Scientist: The target is a hydrogenase from Rhodospirillales, possibly a single domain of it: MCLGIPMQVLETDGFTARCTGRGEERRVNVMLIEDVPEGGWVLVHLDRAVRPLEAEEVEPLNRALDAILLAAKGENVDHLFADLIEKATA

The starting design is a minibinder of 92 residues: NFPEKKLNLSNEEIEELIRQMAEDLEMFRELAEFSIRTGALVEEVRFKFRRVREKAEQLLENVVNATPEQRRRVKEIMREVDRAYEEWEASQ

Where do they meet?

Colleague: The binder's first two helices and nearby loops cover the target's hydrophobic F15, M31, L32 and I33. Around these lie accessible loop backbone and the target's charged D13, E34, D35 and R48. The structures and the effects on binding all come from computer modelling, with nothing measured.

Scientist: Call the best design so far the parent. What about D to F at position 24 with R to K at position 51?

Colleague: Both original residues touch target L32. Binder D24 forms a salt bridge with target R48, while binder R51 pairs with target D35 and hydrogen-bonds to the backbone of target M31 and I33. Predicted affinity falls. The mutant cannot be placed reliably; disrupted polar contacts are a plausible cause, but neither edit can be singled out.

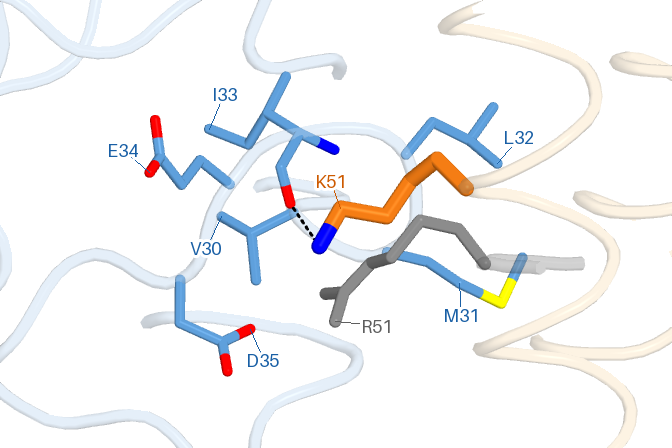
R to K at position 51, with the old side chain gray, the new one orange and target residues, including M31, I33 and D35, blue. In every panel, a dashed line is a polar contact in that particular model; the discussion ignores those that don't recur across predictions.

Scientist: And D to Y at position 24 with Q to W at position 58?

Colleague: Binder D24 pairs with target R48, and binder Q58 rests against target F15. Again predicted affinity falls, with no dependable structure. Both mutants replace the acid at position 24, which hints that it matters, though each carries another edit.

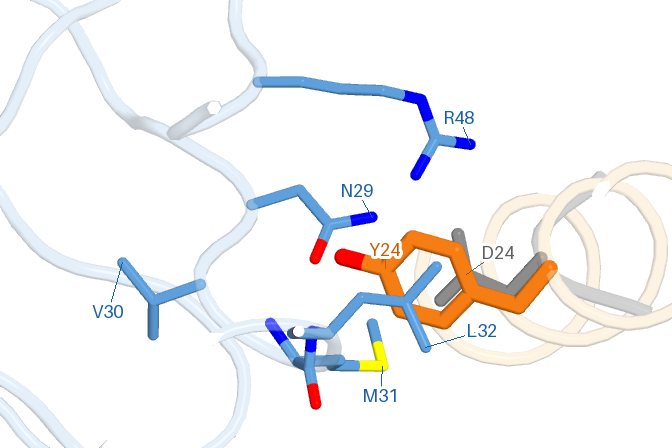
D to Y at position 24, overlaid on the parent's pose, near target N29, L32 and R48.

Scientist: What does N to R at position 62 do?

Colleague: Binder N62, on helix 2, makes no consistent contact. Predicted affinity rises sharply, and this mutant becomes the parent. The arginine hydrogen-bonds to the backbone of target D13, probably because it spans a gap that asparagine cannot.

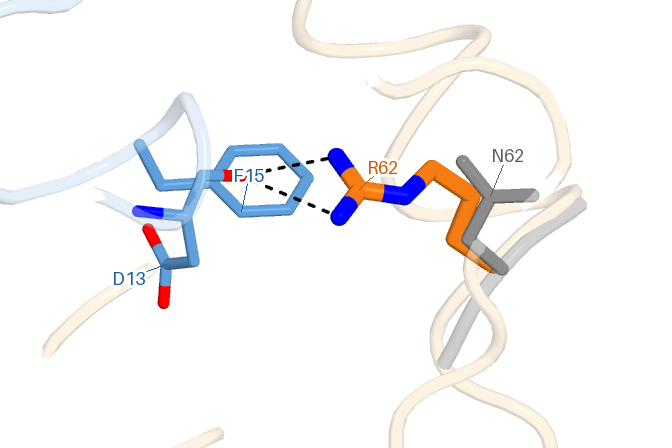
N to R at position 62, with target D13 and F15.

Scientist: How about E to Q at position 23?

Colleague: Binder E23, on helix 1, forms a salt bridge with target R48. Predicted affinity holds about level, so the parent stays. Glutamine hydrogen-bonds to the same arginine, suggesting that the charge here is dispensable.

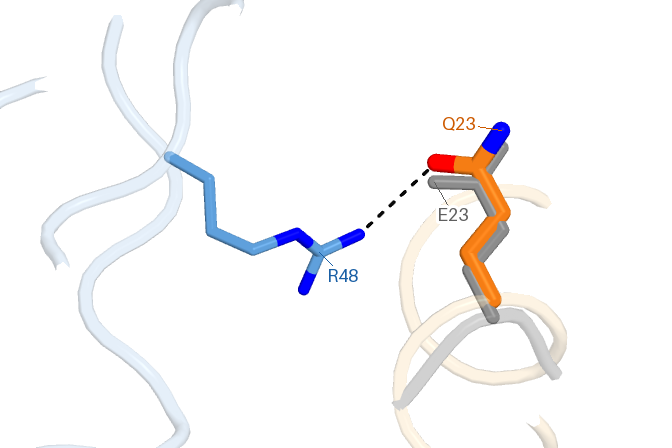
E to Q at position 23, beside target R48.

Scientist: And R to H at position 51?

Colleague: Binder R51, on helix 2, engages the target's D35, L32 and the backbone of M31 and I33. Predicted affinity falls steeply. No trustworthy pose emerges, but histidine is shorter and mostly uncharged, so it probably cannot sustain that network.

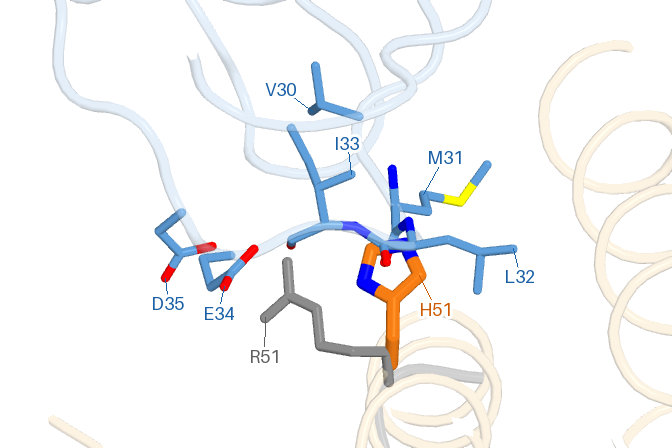
R to H at position 51, overlaid on the parent's pose, along target V30 to D35.

Scientist: What about Q to V at position 20?

Colleague: Binder Q20, on helix 1, lies against target N29. There is little change in predicted affinity, and the edit is left behind. Valine touches target N29, M31 and L32, but among other shifts, binder D24 loses its salt bridge to target R48. Gains and losses may cancel.

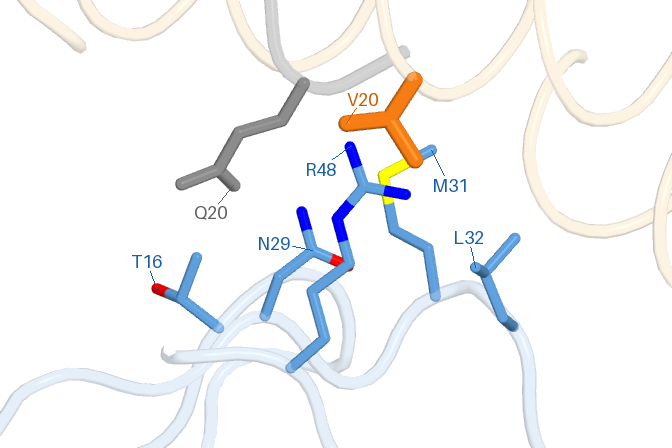
Q to V at position 20, near target N29, M31 and L32.

Scientist: What happens with K to M at position 48?

Colleague: Binder K48, on helix 2, touches target L32 and hydrogen-bonds to its backbone. The fall in predicted affinity is large, and the binding arrangement becomes uncertain. Methionine has similar length but cannot donate that bond, which points to lysine's charged tip as the important part.

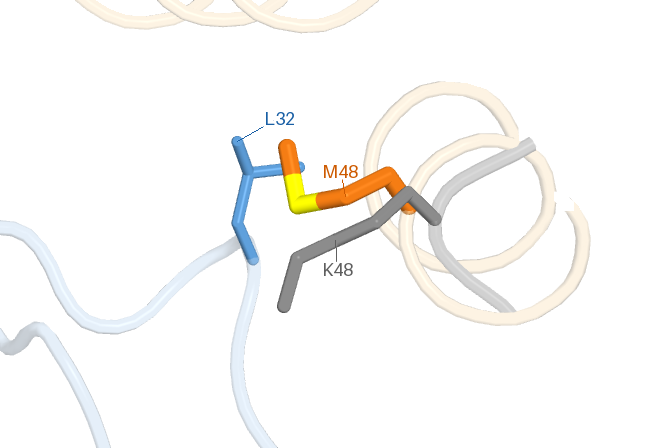
K to M at position 48, overlaid on the parent's pose, beside target L32.

Scientist: Take F to Y at position 2, E to Y at position 23 and L to V at position 59 together.

Colleague: Binder F2, in the opening loop, covers target T12, D13 and G14. Binder E23 pairs with target R48, and binder L59 touches target F15. Predicted affinity falls a long way. Position 2 loses target T12, position 23 touches target R48 without a salt bridge, and the valine still meets target F15, though binder M21 no longer does. Thinner packing may contribute, but the edits cannot be separated.

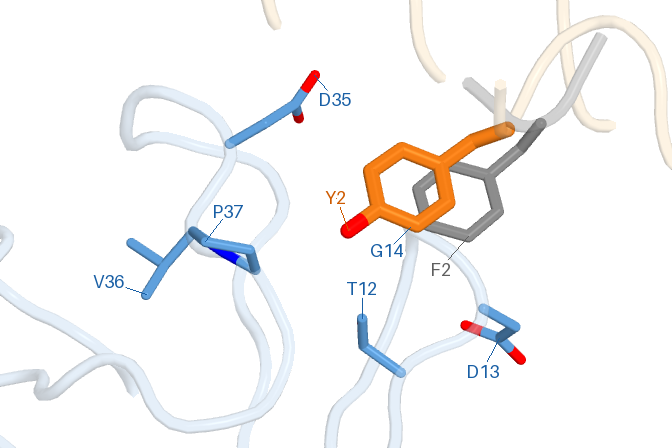
F to Y at position 2, near target T12, D13 and G14.

Scientist: And M to V at position 27, L to F at position 59 and K to E at position 75?

Colleague: Binder M27 touches target R48, binder L59 meets target F15, and binder K75, on helix 3, has no lasting contact. Predicted affinity rises, so all three edits enter the parent. Valine sits against target L32, phenylalanine meets target F15, and glutamate stays uninvolved. Binder L17 gains target M31, while binder M21 loses target F15. Better hydrophobic fit at position 27, 59 or both is the likely cause.

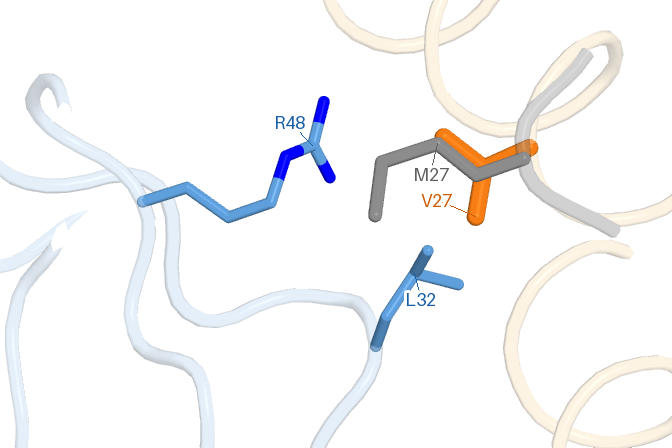
M to V at position 27, with target L32 and R48.

Scientist: What about V to L at position 52?

Colleague: Binder V52, on helix 2, only grazes target L32. Here predicted affinity falls. Leucine makes fuller contact with that residue, but binder R51 stops packing against it, so the added bulk may crowd a more useful neighbour.

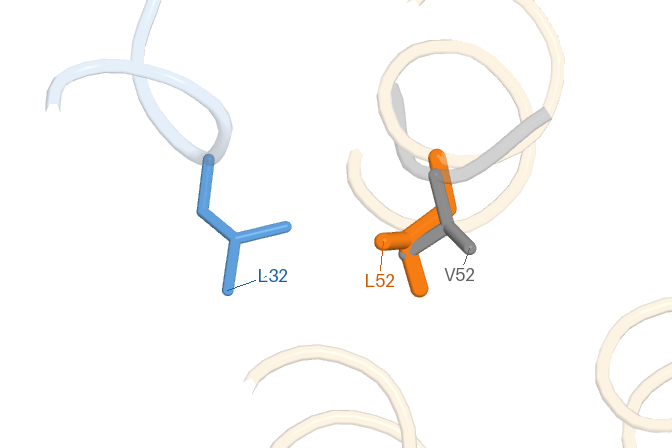
V to L at position 52, beside target L32.

Scientist: How does K to W at position 55 fare with F to W at position 59?

Colleague: Both original residues touch target F15 from helix 2. Binder K55 also contacts target M31 and hydrogen-bonds to the backbone of target G14. Predicted affinity falls sharply, leaving no reliable pose. Two tryptophans may be too bulky, or the lysine's bond may be missed.

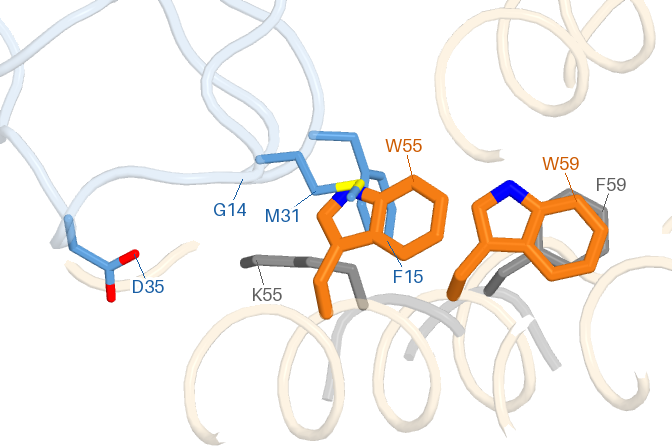
K to W at position 55 and F to W at position 59, with target G14, F15, M31 and D35.

Scientist: And V to I at position 27 with K to V at position 48?

Colleague: Binder V27 rests on target L32, whose backbone accepts a hydrogen bond from binder K48. This brings a large fall in predicted affinity. Both new residues touch target L32, and isoleucine also reaches target R48, but the backbone bond is gone. Given the methionine mutant, losing lysine is the likelier cause.

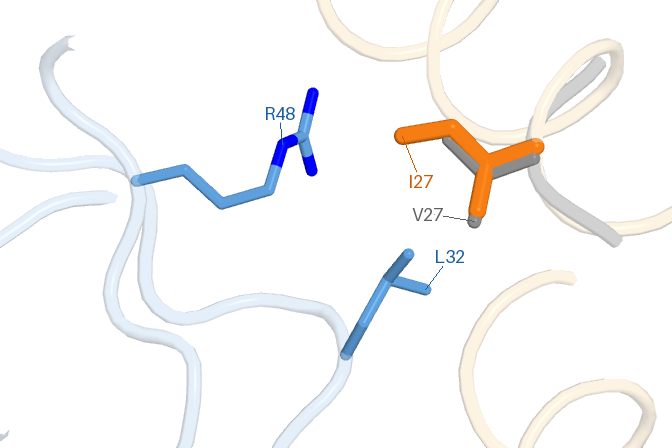
V to I at position 27, with target L32 and R48.

Scientist: What does D to P at position 24 do?

Colleague: In this parent, binder D24 hydrogen-bonds to target N29, touches target L32 and pairs with target R48. Predicted affinity falls heavily. Proline keeps only the leucine contact, which binder V27 loses, while binder Q20 picks up target N29. The missing polar bonds probably matter, and proline may also distort helix 1.

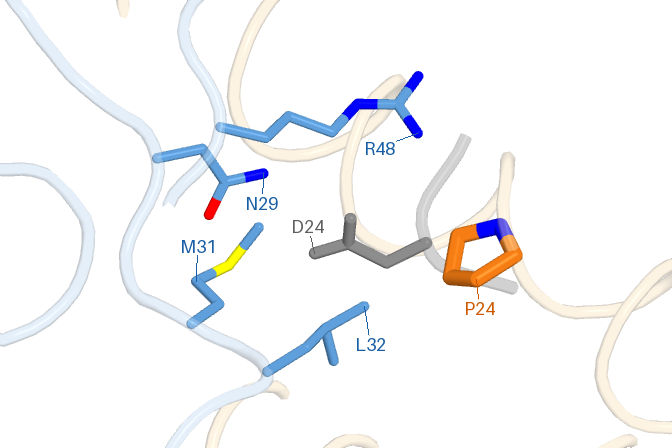
D to P at position 24, near target N29, L32 and R48.

Scientist: How about V to G at position 27 with Q to K at position 58?

Colleague: The original residues contact target L32 and F15, respectively. Predicted affinity falls far below the parent's, and the mutant's placement is unclear. Glycine removes packing and tends to loosen helices, but the new lysine could also be responsible.

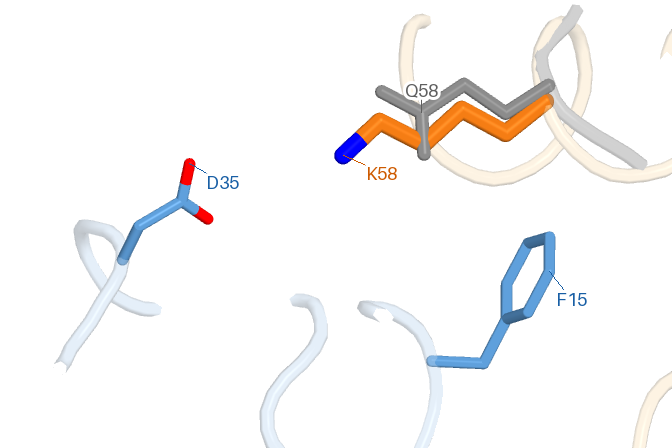
Q to K at position 58, overlaid on the parent's pose, with target F15 and D35.

Scientist: Consider Q to L at position 20, F to I at position 47 and V to T at position 64.

Colleague: Binder Q20 now just brushes target T16, N29 and M31. Binder F47 covers target I33 and E34, and binder V64, in a loop, has no stable contact. Predicted affinity is essentially unchanged, so the parent stays. Leucine meets target N29 and M31, while neither isoleucine nor threonine holds a contact. Binder K55 gains a salt bridge to target D35, and binder R51 trades its backbone bonds for packing. These changes may offset one another.

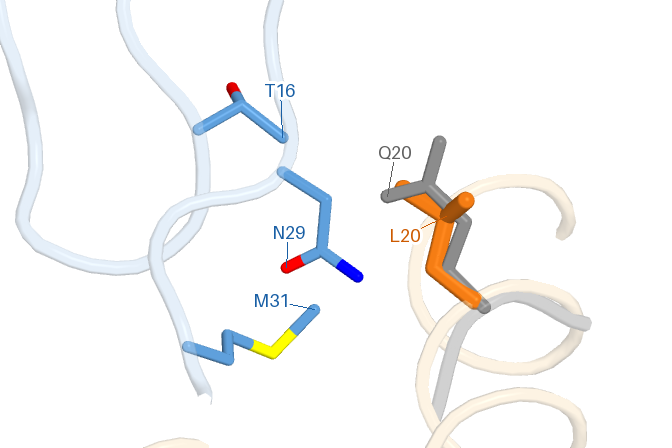
Q to L at position 20, with target T16, N29 and M31.

Scientist: And K to E at position 48?

Colleague: Binder K48 donates a hydrogen bond to the backbone of target L32. Predicted affinity falls steeply, and no convincing pose remains. Glutamate cannot donate that bond, and its charge may be unwelcome near the target's acidic E34 and D35.

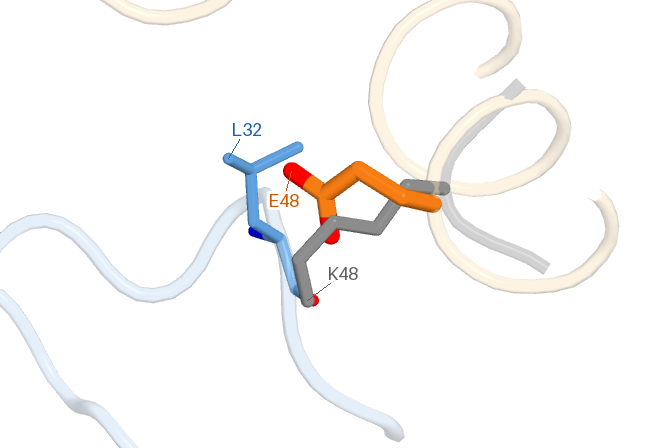
K to E at position 48, overlaid on the parent's pose, beside target L32.

Scientist: What about Q to L at position 20 with V to Y at position 27?

Colleague: Binder Q20 skims target T16, N29 and M31, and binder V27 touches target L32. Predicted affinity rises, and both edits are kept. Leucine lies against target M31, while tyrosine spans target L32 and R48. Binder K55 gains a salt bridge to target D35 as binder E23 loses its own to target R48. Broader packing probably helps, though neither edit is tested alone.

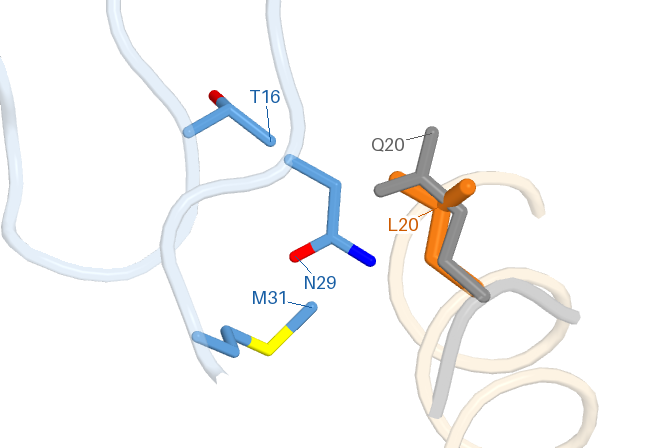
Q to L at position 20, near target T16, N29 and M31.

Scientist: Which design comes out best overall?

Colleague: That mutant, whose predicted affinity is far above the starting design's: NFPEKKLNLSNEEIEELIRLMAEDLEYFRELAEFSIRTGALVEEVRFKFRRVREKAEQFLERVVNATPEQRRRVEEIMREVDRAYEEWEASQ

It carries L20, Y27, F59, R62 and E75 in place of the starting residues, and its interface is predicted with confidence.

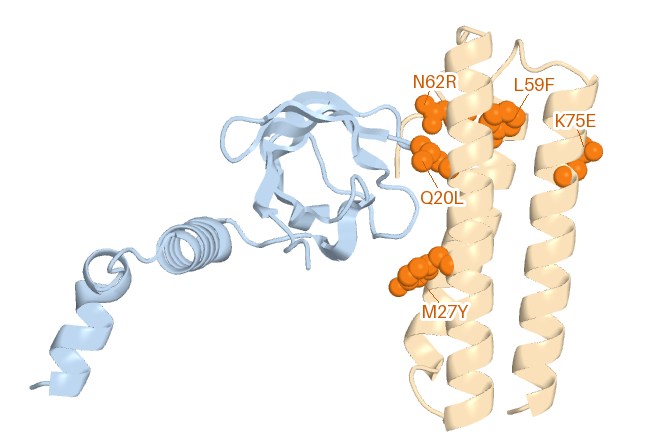
The final complex, with the target pale blue, the binder pale orange and side chains that differ from the start as orange spheres.

Scientist: So what does this target want from a binder?

Colleague: The predictions favor long, positively charged side chains on helix 2 that hydrogen-bond to the target's loop backbone. Binder K48 reaches target L32, binder R51 reaches target M31 and I33, and binder R62 reaches target D13, each supported by a single edit. Binder K55 appears to do likewise at target G14. On helix 1, they favor aspartate at position 24, facing target N29 and R48, whereas the charge at position 23 seems optional.

Around those bonds, they favor hydrophobic and aromatic cover: binder F2 over target T12 to G14, binder L17 and F59 on target F15, binder L20 on target M31, and binder Y27 across target L32 and R48. The individual contributions of these are less certain. The changes to avoid, going by the predictions, are replacing the polar anchors, adding bulk at position 52, pairing tryptophans at positions 55 and 59, and putting proline or possibly glycine into helix 1.